# Substitutions in a minibinder against arsenate reductase

The target is arsenate reductase from Croceibacter atlanticus.

Target sequence: MGVIAQDNKQMNFYYSEDSSIAKQALGYLEASDKKIQLININETKLTGTQWAELSQGVGTTIDGLISKDHPSAKDVIKDGDFDEHDWIDILNNCPQVFEYPVAMNGSSFLLVKTPSDILKFYGVDSPALNKPKLGEEQDTKPASKNDNYIE

Starting binder sequence: SYYNYMAAKELVAKAREILKEDPGALLRPYELVEKMRDALESYGFSEEYMTTVAVHITNFVQEYGGGEENIELFLEQFPDFLMLLLELINQ

Predicted complex (target, then binder):
Amino acid sequence: MGVIAQDNKQMNFYYSEDSSIAKQALGYLEASDKKIQLININETKLTGTQWAELSQGVGTTIDGLISKDHPSAKDVIKDGDFDEHDWIDILNNCPQVFEYPVAMNGSSFLLVKTPSDILKFYGVDSPALNKPKLGEEQDTKPASKNDNYIE
Amino acid sequence: SYYNYMAAKELVAKAREILKEDPGALLRPYELVEKMRDALESYGFSEEYMTTVAVHITNFVQEYGGGEENIELFLEQFPDFLMLLLELINQ
């Protein structure tokens, strides 16, 4: 199971670009020097096996990965009697219901319910041999660029 | 831990002081963090951790806005985030 050990620290991050939680977690990931493979499910449909691996890894069912009260799907989901295949179809064709991203690094999985939870998964430590001025590095990590004036 | 809790309270108090004098600093996360640098460094924050604090503030502004009316909400949520980082620093 997910035992890929590229550089012994290969991390995968599965997300929908429509999720505000995912967008904010991406800001933390992009500020990190960790090697993280980003899998945008709006661009890449996952197989049923992949969805099962993610759900089992975070300790839930496939439909547990779906925000059933999401405006895009809540009326259809509320009245539906769905099997597992239907839940996979919903995730792949309505990826905005995948509100909480999943991070994994082989055998460890994290369901990211709060964006900063991603920090628990990989840590933020780096050697601080010299302390460059914080404001002088803003052009290397654009994820937070739109939220401050210093651009 | 109790020490991390007290450190978080002191860092929040510093942020409150800065935002009282310059409410617009919430919209300038890297400048706000730079004004906090000495306090953050005294609790072991590296440059990467200080950048991570700036990202947190940016995310807050993205979610709630950075107007003066949101400063108390920011300061209310900030200690939990700081506790997370302090626990990572001290593990």

All structures and outcomes here are computed rather than measured, so they are plausible but untested predictions.

Candidate 1. Gln62Arg changes a residue in the binder's helix 4 that has no steady contact with the target. The candidate is predicted to bind worse than the starting design, which remains the current lead. The model cannot place it reliably on the target, and the original contacts do not explain the loss.

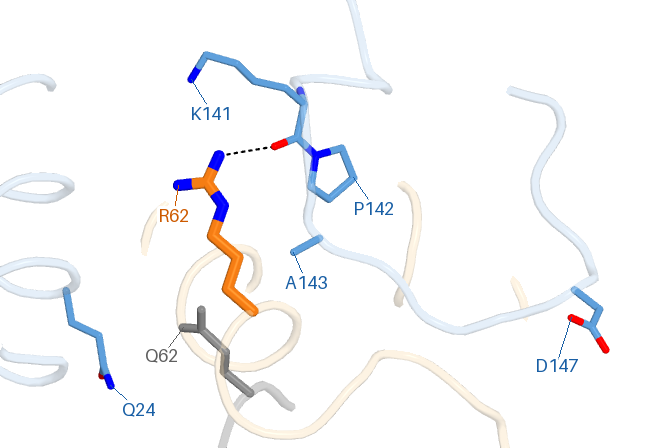
Gln62Arg, with the old side chain in gray, the new one in orange, and target residues including Gln24, Lys141 and Asp147 in blue. The close-ups each come from a single predicted structure, whose polar contacts are dashed; the discussion ignores those that don't recur across predictions.

Candidate 2. Glu47Val/Phe81Met/Leu84Tyr alters a helix 4 glutamate with no regular partner and two hydrophobic residues in helix 5. Binder Phe81 rests against target Tyr28, Ser116 and Leu119, while Leu84 meets target Ser116, Leu119 and Lys120. This is expected to be a much weaker binder, and no dependable complex emerges. Reshaping the helix 5 surface probably spoils its fit, though no single substitution can be blamed.

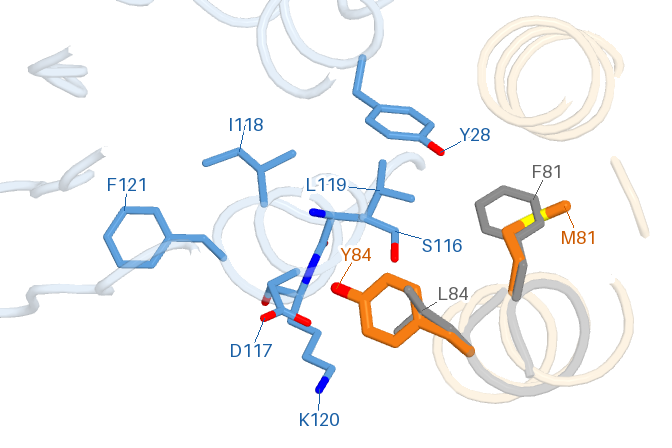
Phe81Met/Leu84Tyr overlaid on the earlier pose, with target Tyr28, Ser116, Leu119 and Lys120.

Candidate 3. His56Asn replaces a helix 4 histidine that lies against target Tyr28 and hydrogen-bonds to it. Predicted binding is far worse, and the binder's placement becomes uncertain. Asparagine can also form hydrogen bonds, but it is shorter and has no ring, so it may neither reach nor cover the tyrosine as well.

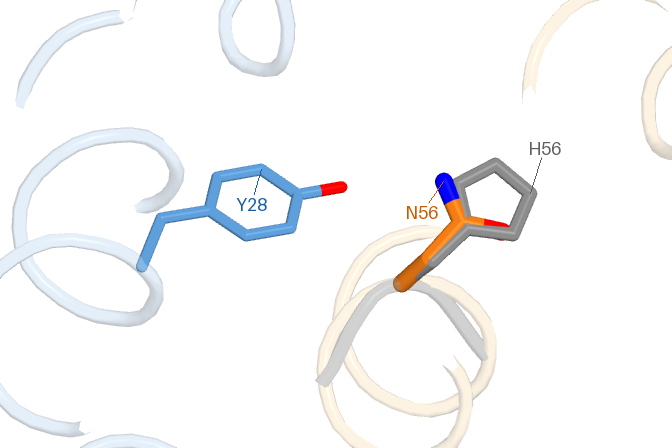
His56Asn superimposed on the earlier pose beside target Tyr28.

Candidate 4. Met50Asn/Thr51Phe/Gln62Arg falls entirely in helix 4, where Thr51 grazes target Ala31 and the other two make no lasting contact. The result is expected to be a far weaker binder, with no clear bound arrangement. Gln62Arg is already unfavorable alone, and the larger loss here suggests that one or both of its companions add to the cost.

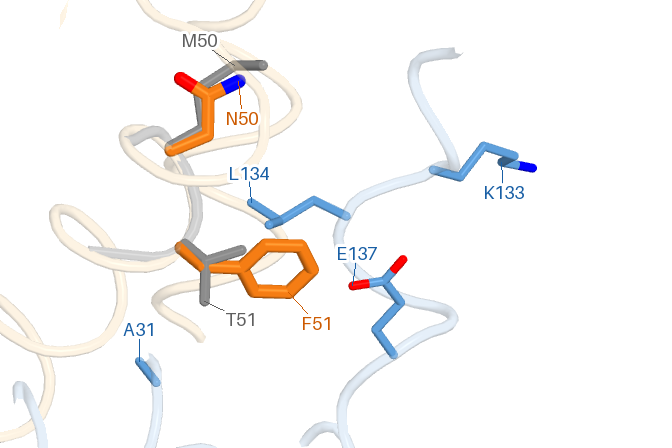
Met50Asn/Thr51Phe laid over the earlier pose, with target Ala31, Lys133, Leu134 and Glu137.

Candidate 5. Leu88Trp enlarges a helix 5 residue that sits against target Leu119. The candidate is predicted to bind much worse, and its contacts cannot be assigned with confidence. Two leucines can make a snug nonpolar contact that tryptophan's broad, rigid ring may be unable to reproduce.

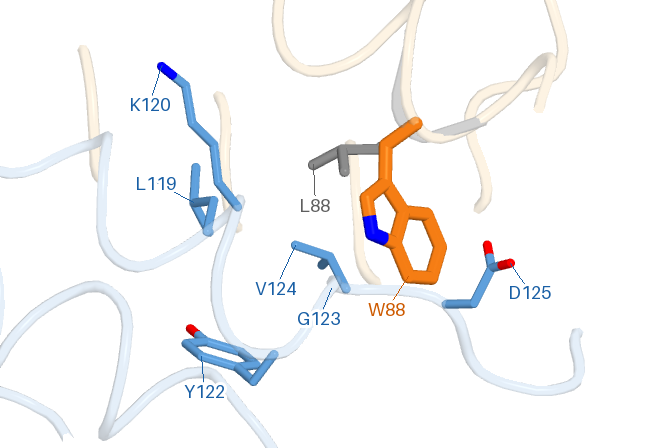
Leu88Trp overlaid on the earlier pose near target Leu119, Lys120 and Gly123.

Candidate 6. Glu47Lys/Asn59Arg/Phe81Val spans both interface helices. Glu47 has no steady partner, Asn59 leans on target Gln24 and hydrogen-bonds to its backbone, and Phe81 contacts target Tyr28, Ser116 and Leu119. A much weaker binder is expected, and the model finds no convincing pose. Arginine may be too long for the backbone bond and valine too small to fill the ring's space, but their effects cannot be separated.

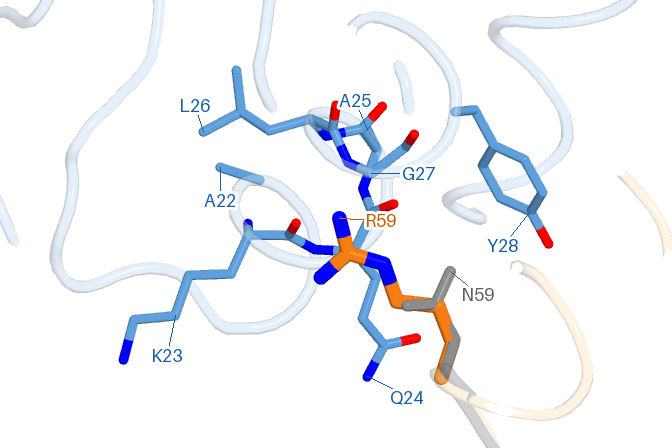
Asn59Arg placed on the earlier pose, with target Gln24, Gly27 and Tyr28.

Candidate 7. Leu84Glu puts a negative charge where the binder's leucine touches target Ser116, Leu119 and Lys120. It is predicted to bind far worse, with no trustworthy placement. A nearby lysine does not guarantee a salt bridge: much of its side chain is hydrocarbon, and together with Leu119 it probably offers a surface better suited to a nonpolar partner.

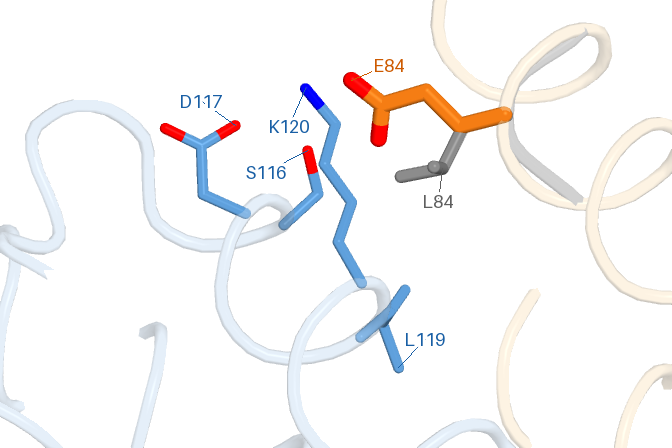
Leu84Glu superimposed on the earlier pose, with target Ser116, Asp117, Leu119 and Lys120.

Candidate 8. Arg37Phe/Glu41Gln/Tyr49Asp changes two helix 3 residues without stable target contacts, plus the helix 4 tyrosine that lies on target Val124 and Asp125. The prediction is that it probably binds worse, and its pose is unresolved. If the loss is real, it could reflect removing a ring from Val124 while bringing a negative charge close to Asp125.

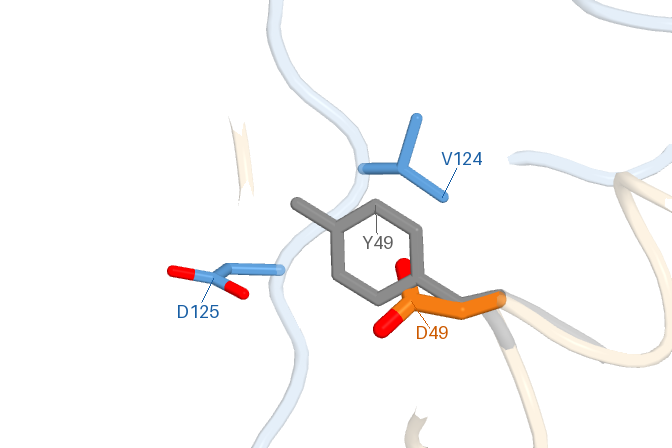
Tyr49Asp laid over the earlier pose beside target Val124 and Asp125.

Candidate 9. Leu84Phe keeps a hydrophobic side chain at the binder position facing target Ser116, Leu119 and Lys120. This is expected to be a much weaker binder, and it has no well-defined complex. Taken with the glutamate and tyrosine variants, it suggests that this site needs leucine's size and shape as well as its nonpolar character.

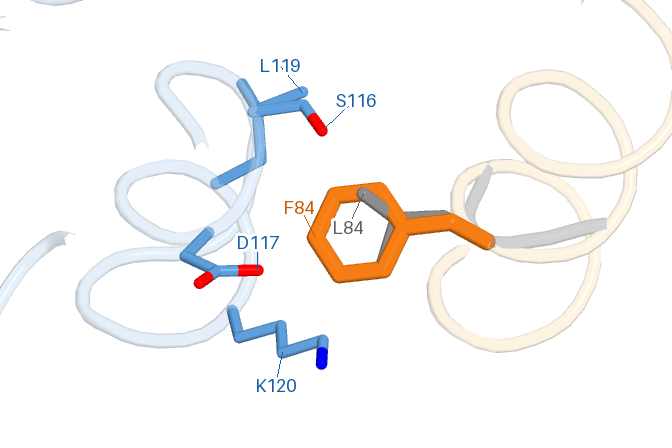
Leu84Phe overlaid on the earlier pose, with target Ser116, Asp117, Leu119 and Lys120.

Candidate 10. Thr51Arg puts a long, positive side chain in helix 4, where threonine only brushes target Ala31. The candidate is predicted to bind far better and becomes the current lead. Arg51 lies against Ala31, hydrogen-bonds to its backbone and forms a salt bridge with target Asp33. The binder shifts, so its Glu48 now touches and hydrogen-bonds to target Ser32, while its Leu84 leaves target Lys120. Arginine likely helps by spanning a gap that threonine cannot, and it may offset the repulsion between Glu48 and Asp33.

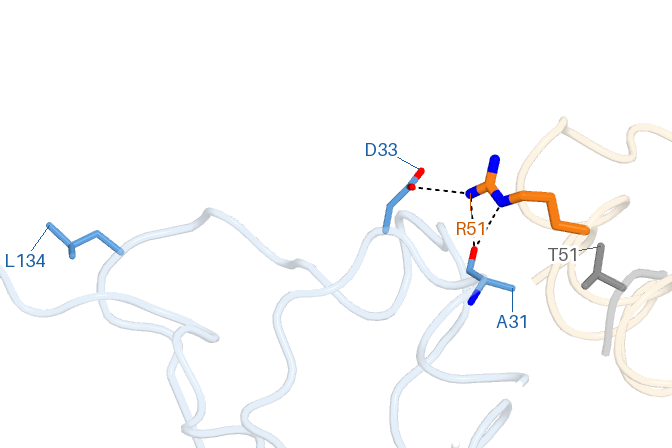
Thr51Arg with target Ala31, Asp33 and Leu134.

Candidate 11. Glu48His/Asn59Ser/Glu87Arg is made with Arg51 in place. Binder Glu48 touches target Ser32, Asp33, Val124 and Asp125, hydrogen-bonding to Ser32 and the Asp33 backbone despite the like charge. Asn59 bonds to the target's Gln24 backbone, and Glu87 in helix 5 has no regular partner. Predicted binding is much worse than for the current lead, and no reliable pose is found. Serine may be too short to keep the Gln24 bond, although either other substitution could contribute.

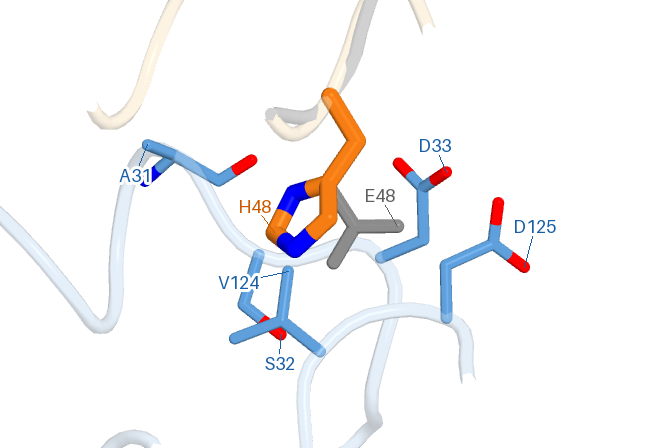
Glu48His placed on the earlier pose, with target Ser32, Asp33, Val124 and Asp125.

Candidate 12. Glu48Leu/Val61Ile/Glu63Asp replaces the same glutamate beside target Asp33, along with two residues further along helix 4. Val61 makes no steady target contact, and Glu63 only skims target Gln24 in the current lead. This is expected to be a stronger binder, and all three substitutions are carried forward with Arg51. Leu48 rests on target Asp33 and Asp125, Asp63 hydrogen-bonds to Gln24, and Ile61 gains no partner. The pose shifts, and Arg51 loses its salt bridge. Removing a negative charge from an acidic patch and firming up the Gln24 contact may outweigh the lost bonds, but the credit belongs to the set.

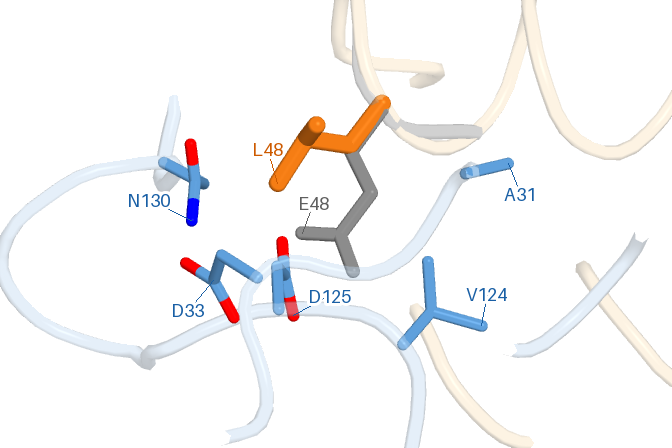
Glu48Leu with the old binder laid onto the new pose, near target Asp33, Val124 and Asp125.

Candidate 13. Asn59Gln/Gln62Leu/Leu88Gln alters the binder's hydrogen-bond partner for the target Gln24 backbone, a glutamine that now grazes Gln24, and the leucine now touching target Leu119 and Lys120. It is predicted to bind far worse than the current lead, with no settled placement. An extra methylene at position 59 could misalign the amide, and a polar residue at 88 could weaken the nonpolar contact.

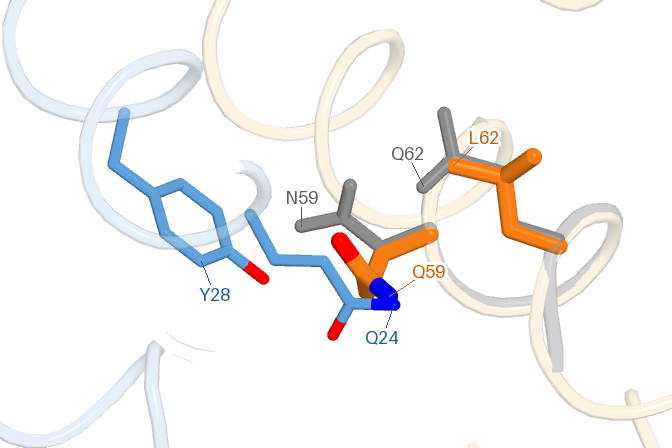
Asn59Gln/Gln62Leu superimposed on the earlier pose, with target Gln24 and Tyr28.

Candidate 14. Ser46Thr/Asp63Asn/Leu88Trp changes a loop serine that lightly touches target Asp125, the aspartate bonded to target Gln24, and the leucine against target Leu119 and Lys120. A much weaker binder is expected, so the current lead stands. Thr46 has no steady contact, Asn63 keeps the hydrogen bond, and Trp88 meets target Lys120 and Gly123 but misses Leu119. As the pose shifts, binder Leu48 trades target Asp33 and Asp125 for Ser32, and binder Gln62 bonds to Gln24. Tryptophan is the likeliest cause, since Leu88Trp alone is also strongly unfavorable.

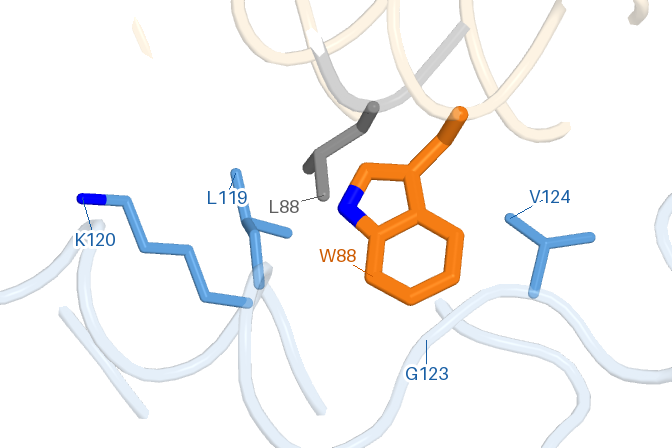
Leu88Trp with target Leu119, Lys120, Gly123 and Val124.

Candidate 15. Asn59Leu swaps the binder amide that touches target Gln24 and bonds to its backbone for a nonpolar group of similar size. The candidate is predicted to bind much worse and is not kept. In a shifted pose, Leu59 lies against target Gln24 and Tyr28, and binder His56 regains a hydrogen bond to Tyr28. Leucine's side chain cannot make the backbone bond, and the added contacts apparently do not compensate.

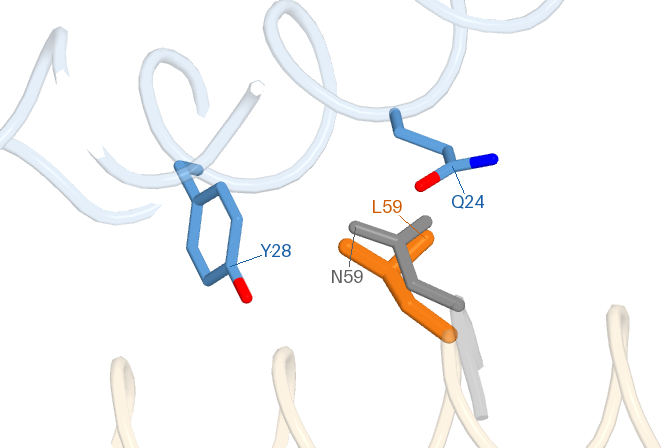
Asn59Leu with target Gln24 and Tyr28.

The best design overall is candidate 12, which carries Glu48Leu/Thr51Arg/Val61Ile/Glu63Asp. It has a confidently modelled interface and is predicted to bind far better than the starting design.

Final binder sequence: SYYNYMAAKELVAKAREILKEDPGALLRPYELVEKMRDALESYGFSELYMRTVAVHITNFIQDYGGGEENIELFLEQFPDFLMLLLELINQ

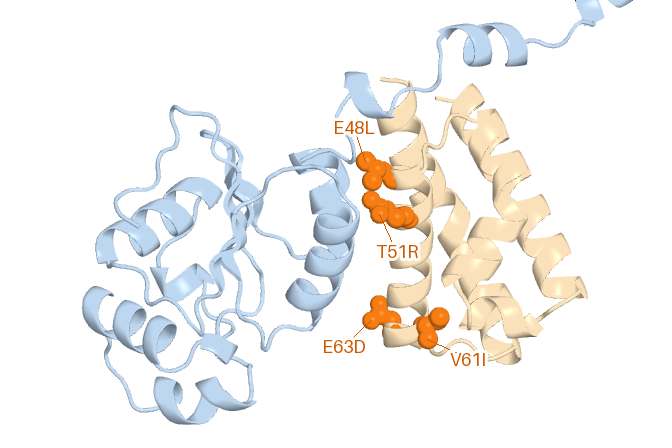
The whole final complex, with the target in pale blue, the binder in pale orange, and side chains that differ from the start as orange spheres.

The predictions favor a binder that covers target Tyr28 and Leu119 with closely fitted, mostly nonpolar side chains. Binder Thr52 and Phe81 touch both, Val55 lies over target Gly27 and Tyr28, and Leu84 and Leu88 meet target Leu119 and Lys120. Histidine is preferred to asparagine at binder position 56, although its Tyr28 contact does not persist in every pose. Target Gln24 appears to want polar partners, with binder Asn59 bonding to its backbone and Asp63 also hydrogen-bonding to it.

Near target Ala31, Asp33 and Asp125, the predictions favor arginine at binder position 51, the only substitution shown to help on its own, even though its salt bridge is absent from the final model. Uncharged Leu48 is favored as part of a group, and binder Tyr49 covers target Val124. The changes to avoid, on these predictions, are aromatic or acidic residues at binder position 84, tryptophan at 88, arginine at 62, and replacements at 59 that give up the backbone hydrogen bond.